# Editing a nanobody against a Stenotrophomonas TonB C-terminal domain protein

The target was a TonB C-terminal domain-containing protein from Stenotrophomonas, possibly just one domain of the full chain. The binder was a 118-residue nanobody. Every structure and binding outcome here was computed, and none was measured in an assay.

Target sequence: MIGETADVEPKPVEKLPHFPRSIWMRSGSSLTCVVVVLDETGRPQEAIVSYPSRMGLTEQEKQVILSVQWTPAQVGGQVRPSLVSMDFEVR

Starting nanobody: EVQLVESGGGLVQPGGSLRLSCAASGYTGGVLEDGWYRQAPGKGREFVAAIFINDLKYYADSVKGRFTISRDNSKNTVYLQMNSLRAEDTAVYYCAAIVFDGGFKNYWGQGTQVTVSS

The site lay across the target's strands, with a hydrophobic patch of V35, V37, I48 and L83. Around it were the target's N-terminal residues I2 to E4, the acidic D39 and E46, and the loop holding R80 and P81. Numbering runs sequentially along each chain, without an antibody scheme. Each mutant was made from the running best, initially the starting nanobody, and compared with it.

## N54S + Y58V

Compared with the running best, the binder carrying N54S + Y58V showed a large predicted loss of affinity. In CDR2, N54 had rested against target E46, and Y58 against target R80 and P81. The mutant had no reliable pose. Both side chains shrank, and valine may have been a poor substitute for a flat ring against arginine and proline.

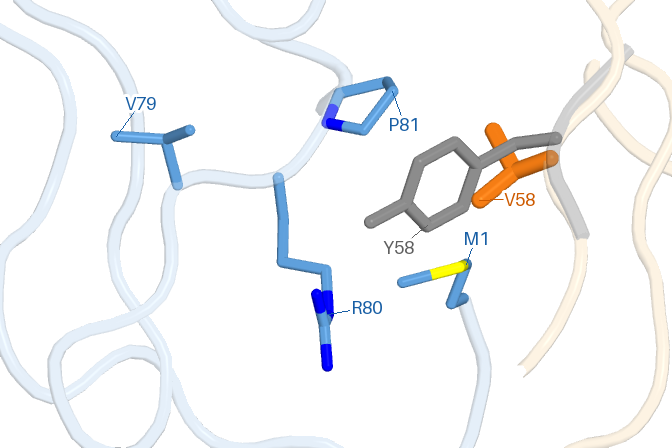
Y58V near target V79, R80 and P81, with the old side chain in gray, the new one in orange and target residues in blue. In every panel, a dashed line is a polar contact in that particular model; the description keeps to bonds found in a majority of the models.

## E33I + F52V

For E33I + F52V, the prediction was a steep drop in affinity. E33 in CDR1 had touched target I2, while F52 in CDR2 had covered target V37, P81, S82 and L83. No convincing complex emerged. Valine probably could not span the surface under that ring, although E33I may also have contributed.

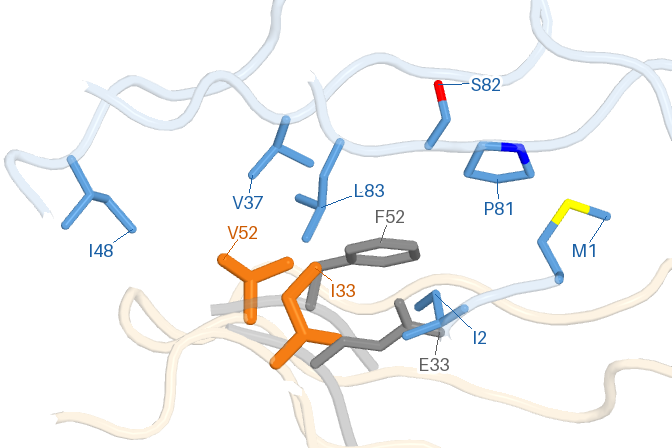
F52V and E33I with target I2, V37, P81, S82 and L83.

## Y58H + N106R

With Y58H + N106R, the nanobody likely ranked above the running best as a binder. H58 kept the tyrosine's packing on target R80 and P81. In CDR3, N106 had only leaned on target I2, whereas R106 formed a salt bridge with target E4 and a hydrogen bond to the backbone of target G3. Binder I98 also gained contact with that glycine.

A long, positive side chain suited this acidic, flexible-looking end of the target and was a plausible source of the gain, though neither edit was tested alone. Both were carried forward.

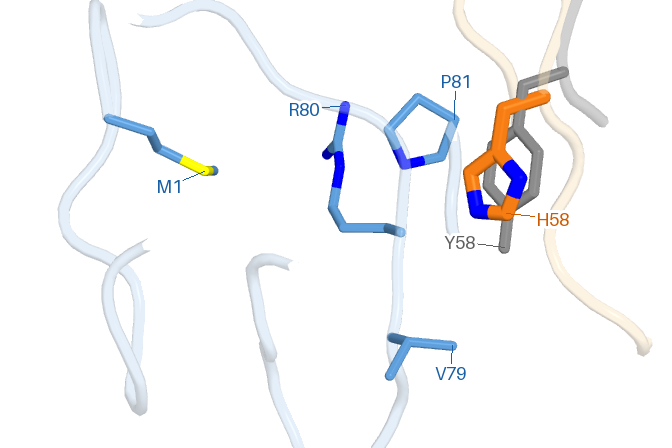
Y58H beside target V79, R80 and P81.

## E33W + H58K

Carrying E33W + H58K, the nanobody was predicted to bind much worse than the running best. In that design, binder E33 formed a salt bridge with target R80, while H58 lay against target R80 and P81. The mutant could not be placed with confidence. Tryptophan removed the arginine's acidic partner and lysine put a positive charge beside it, so both edits may have been unfavorable.

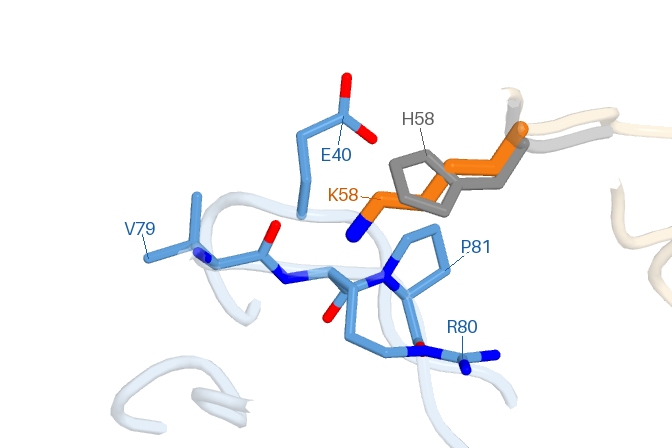
H58K near target R80 and P81, with the mutant laid onto the earlier design's pose.

## F52S + I53P

Relative to the running best, F52S + I53P brought a large computed loss of affinity. F52 had covered the target surface from V37 to P81, S82 and L83, and its CDR2 neighbor I53 had packed on target I48. No dependable pose remained. Serine offered little hydrophobic surface, and proline may have distorted the loop.

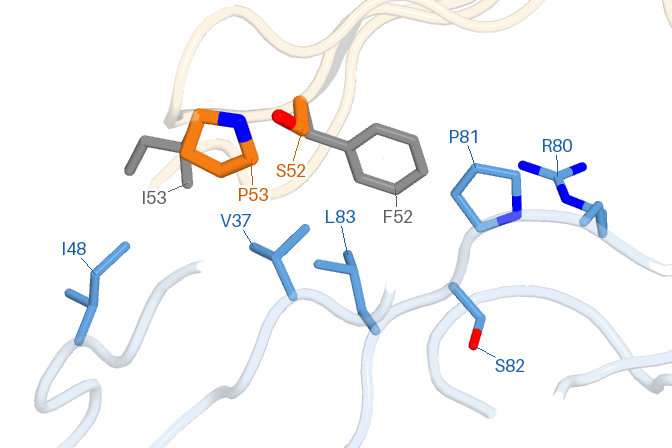
F52S and I53P with target V37, I48, P81 and L83, the mutant laid onto the earlier design's pose.

## L32E + F52W

The predicted outcome for L32E + F52W was a severe loss of affinity. L32 in CDR1 had sat on target V35 and L83, sharing the latter with binder F52. The mutant's placement was uncertain. Burying a carboxylate on this nonpolar patch would be costly, and tryptophan may have been too bulky for the phenylalanine's place.

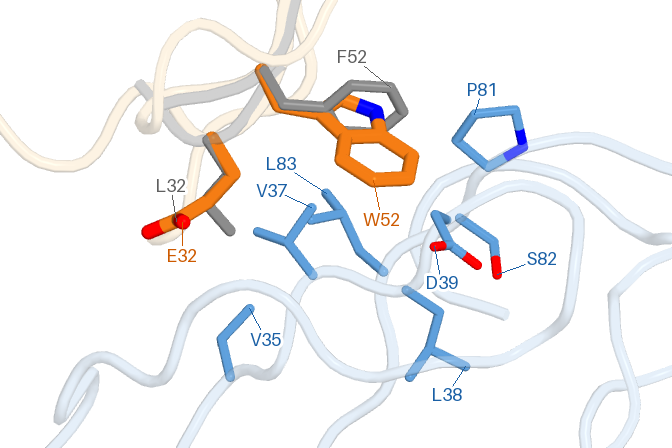
F52W and L32E near target V35, V37, P81 and L83, with the mutant laid onto the earlier design's pose.

## N54H + H58W

With N54H + H58W, the nanobody likely ranked below the running best. N54 had touched target V37 and E46; H54 lay against E46 and hydrogen-bonded to it. W58 still packed on target R80 and P81. Elsewhere, binder L56 lost target P81 and binder F104 lost target S85. The larger rings may have shifted the binder enough to outweigh the new hydrogen bond.

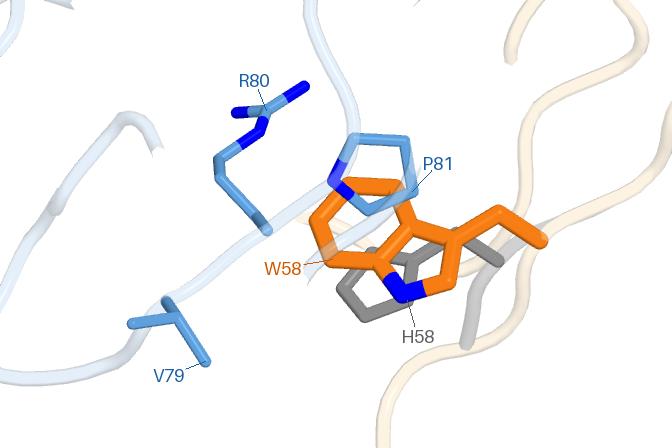
H58W against target V79, R80 and P81.

## G102R + F104V

Carrying G102R + F104V in CDR3, the nanobody was predicted to bind better than the running best. Position 102 had no lasting target contact before or after. F104 had packed on target I2, V35 and S85, whereas V104 only brushed target I2, V35 and S50.

Binder F100 gained target I48 but lost target Y51, and binder R106 settled against target G3. Binder N54 and I98 lost their packing on target V37 and G3, respectively. These mixed changes did not clearly explain the gain. Both edits were carried forward.

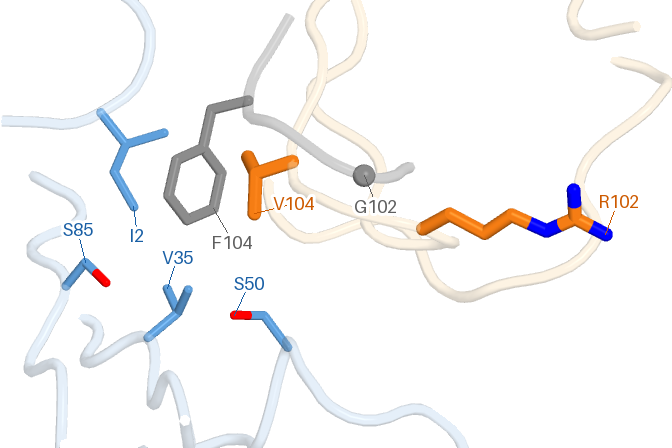
F104V and G102R with target I2, V35, S50 and S85.

## L56I + R106E

Against the running best, the binder carrying L56I + R106E showed a sharp fall in predicted affinity. L56 in CDR2 had packed on target D39 and P81, and R106 had held target G3 and E4. No trustworthy pose was found. The charge reversal replaced attraction to target E4 with likely repulsion, which could have masked any effect of the milder isoleucine edit.

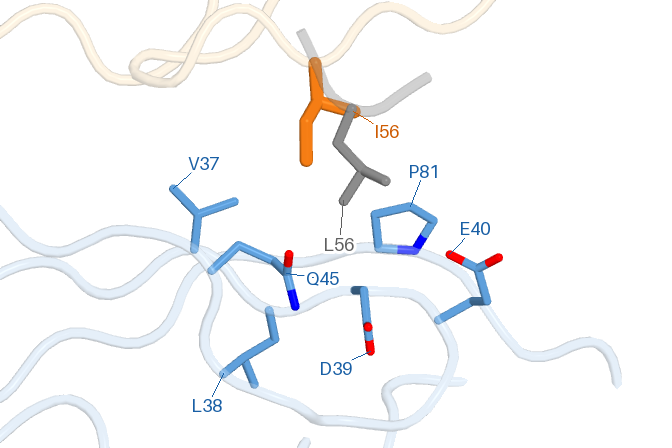
L56I near target V37, D39, E40 and P81.

## L56R + H58D

For L56R + H58D, the computed result was a large loss of affinity. L56 and H58 had flanked target P81, also touching target D39 and R80, respectively. The new charges might have complemented those two residues, yet the mutant found no settled position. Close packing around the proline may have mattered more than charge pairing.

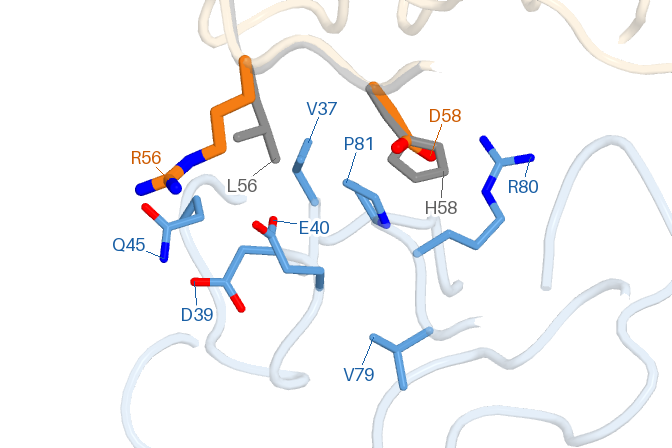
L56R and H58D near target D39, R80 and P81, with the mutant laid onto the earlier design's pose.

## F52Q + V104S

With F52Q + V104S, the nanobody likely ranked far below the running best. F52 had been seated on target V37, P81, S82 and L83, while V104 had only grazed target I2, V35 and S50. The complex was no longer well defined. Both edits put polar groups by nonpolar surface, with the phenylalanine's broad contact probably the greater loss.

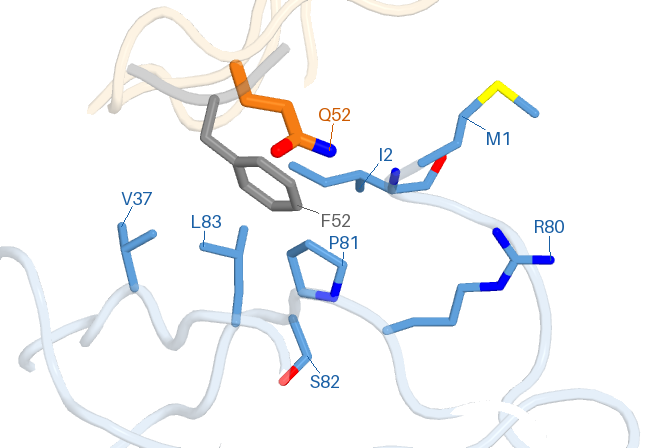
F52Q with target V37, P81, S82 and L83.

## L32F + F52H

Carrying L32F + F52H, the nanobody was expected to bind far more weakly than the running best. L32 had covered target V35, F52 had covered target V37, P81 and S82, and both had met target L83. No credible pose emerged. Histidine kept a ring but a smaller, more polar one, and phenylalanine may have crowded the leucine's place.

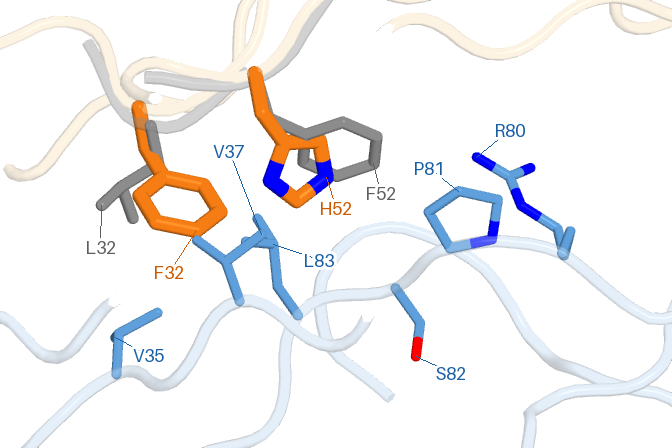
L32F and F52H near target V35, V37, P81 and L83, with the mutant laid onto the earlier design's pose.

## N54Y + H58V

Compared with the running best, N54Y + H58V gave a large drop in modelled affinity. N54 had lightly touched target V37, Q45 and E46, and H58 had packed on target R80 and P81. The binding position became uncertain. This was the second such result with valine at binder position 58, consistent with a preference for a ring, although position 54 changed both times.

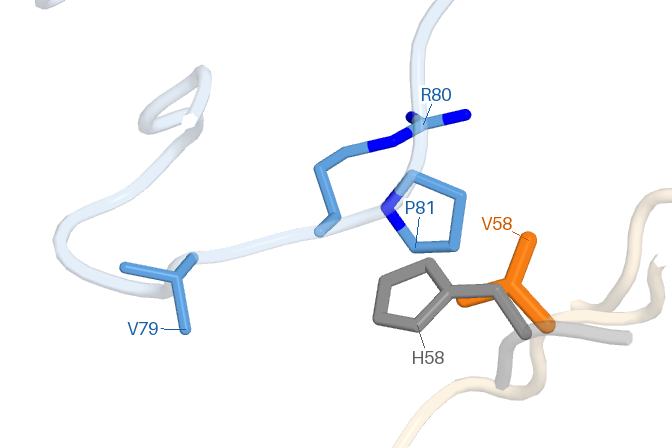
H58V beside target V79, R80 and P81.

## F52Y + R106F

The prediction for F52Y + R106F was a heavy loss of affinity, and the mutant lacked a reliable pose. Tyrosine added a hydroxyl to the ring that had lain on target V37, P81, S82 and L83. Phenylalanine at binder position 106 could reproduce neither the arginine's salt bridge to target E4 nor its side-chain hydrogen bonding near target G3. Either change could have contributed.

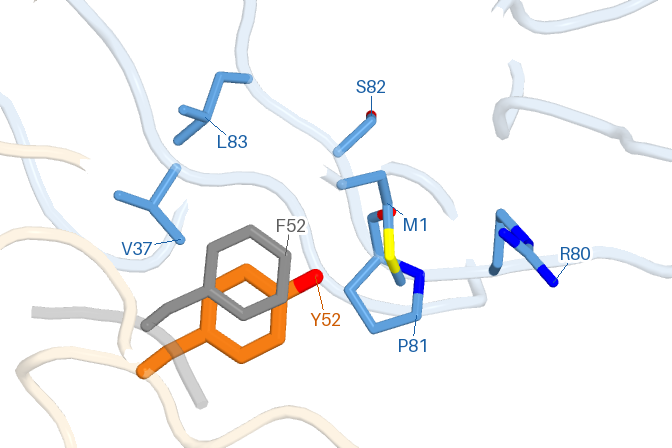
F52Y with target V37, R80, P81 and L83.

## F100L + V104P

With F100L + V104P in CDR3, the nanobody likely ranked above the running best. F100 had packed on target I48 and S50, and L100 kept only S50. Where V104 had skimmed target I2, V35 and S50, P104 rested squarely on I2. Proline may have stiffened the loop while presenting a compact nonpolar face, but the contacts alone did not account for the gain. Both edits were carried forward.

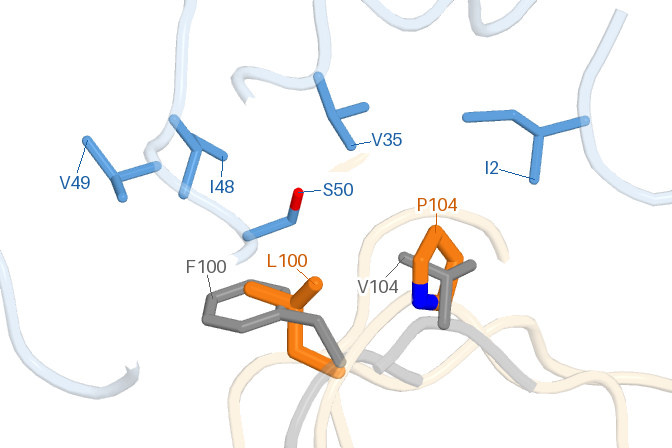
F100L and V104P with target I2, V35, I48 and S50.

## L32V + R106F

Carrying L32V + R106F, the nanobody was predicted to bind much worse than the running best. L32 had reached target V35 and L83, and R106 had been anchored to target G3 and E4. The mutant could not be positioned reliably. Valine shortened the reach into the hydrophobic patch, while phenylalanine again removed the charge that had paired with target E4.

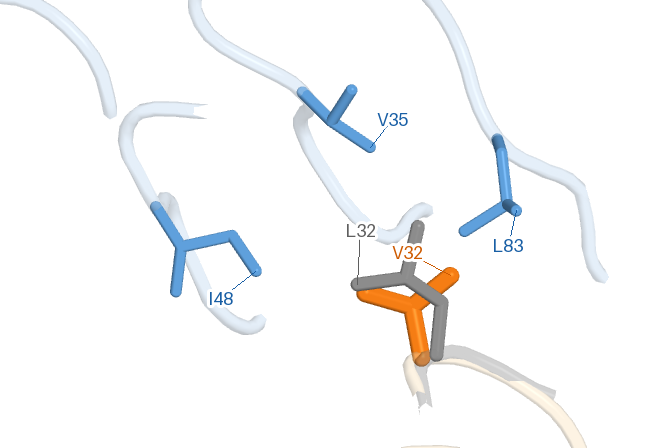
L32V near target V35, I48 and L83.

## L32M + L56Y

Relative to the running best, the binder carrying L32M + L56Y showed a large predicted loss of affinity. M32 kept target V35 but exchanged target L83 for I48. Y56 retained the leucine's packing on target D39 and P81 and added a hydrogen bond to target E40, while binder N54 gained packing on target E46.

However, binder E33 lost its salt bridge to target R80, binder F52 lost target S82, and framework residue D61 lost its hydrogen bond to target Q78. The new contacts apparently did not make up for a looser hold on that loop.

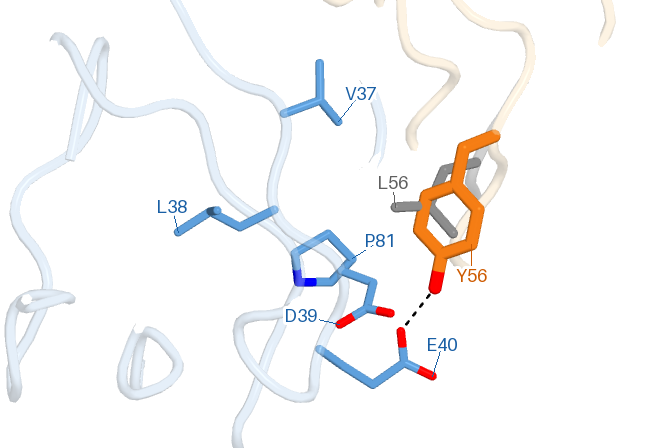
L56Y with target D39, E40 and P81.

## N54I + P104V

For N54I + P104V, the predicted outcome was essentially unchanged affinity. I54 packed on target V37, Q45 and E46, which N54 had only grazed. V104 exchanged the proline's packing on target I2 for glancing contacts with target I2, V35 and S50. A gain at one position may have offset a loss at the other, or both may have mattered little. The running best was kept.

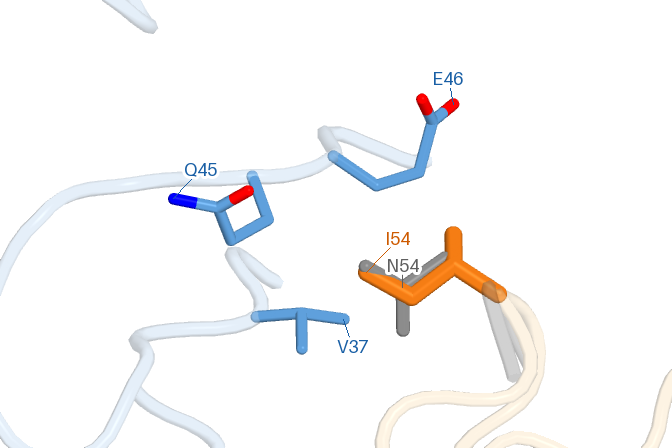
N54I against target V37, Q45 and E46.

## F52Y + L100S

With F52Y + L100S, the nanobody likely ranked below the running best. Y52 kept target V37, P81 and L83, lost target S82, and hydrogen-bonded to target R80 and the backbone of P81. S100 touched target S50 as the leucine had. Binder N54 gained packing on target E46, but binder L32 lost target L83 and binder E33 lost its salt bridge to target R80.

The hydroxyl may have made its bonds at the expense of neighboring contacts, though L100S could have shared the cost. That Y52 held a pose here suggested that R106F had contributed to the earlier loss of pose.

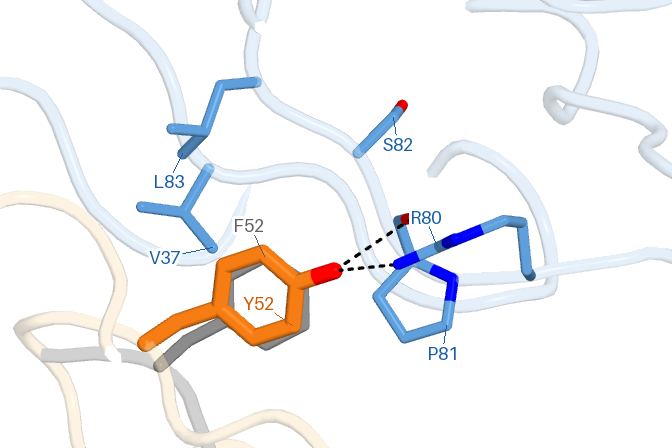
F52Y with target V37, R80, P81, S82 and L83.

## The resulting design

The best design overall came from the F100L + V104P mutant and differed from the start by Y58H + F100L + G102R + F104P + N106R. It was predicted to bind far better than the starting nanobody, with moderate confidence in its modelled interface.

Final nanobody: EVQLVESGGGLVQPGGSLRLSCAASGYTGGVLEDGWYRQAPGKGREFVAAIFINDLKHYADSVKGRFTISRDNSKNTVYLQMNSLRAEDTAVYYCAAIVLDRGPKRYWGQGTQVTVSS

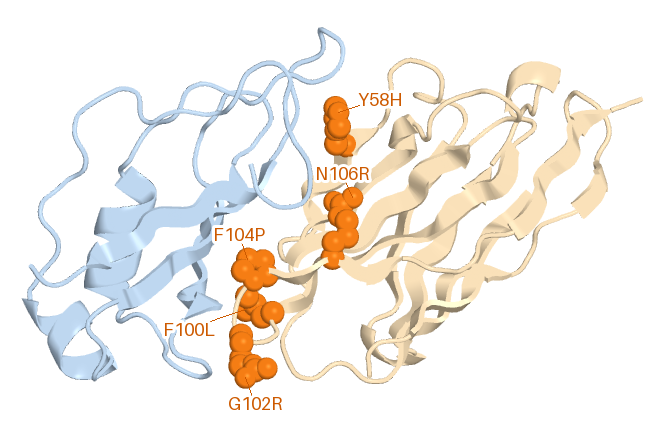
The final complex, with the target in pale blue, the binder in pale orange and side chains that differ from the start as orange spheres.

## What this target wants from a binder

The predictions favored a closely fitted hydrophobic center: binder F52 over target V37, P81, S82 and L83, with binder L32 on target V35 and L83. Every mutant that altered either position fared worse, although edits always came in pairs and individual effects remained inferences. Binder I53 on target I48 and binder I98 on target I2 and L83 extended this surface.

Around target R80 and P81, the favored binder had a modest ring at position 58, leucine at 56 and an acid at 33, supported by framework F47 on target R80 and D61 on target Q78. At the target's N terminus, it had arginine at 106 for target G3 and E4, with framework Y37 also hydrogen-bonding to E4. Compact nonpolar residues suited binder positions 100 and 104, and position 54 accepted asparagine or isoleucine.

The predictions argued against resizing or adding polarity to binder positions 32 and 52, removing the ring at 58, and losing the positive charge at 106. They also disfavored new hydrogen bonds that came at the expense of existing packing or the salt bridge to target R80.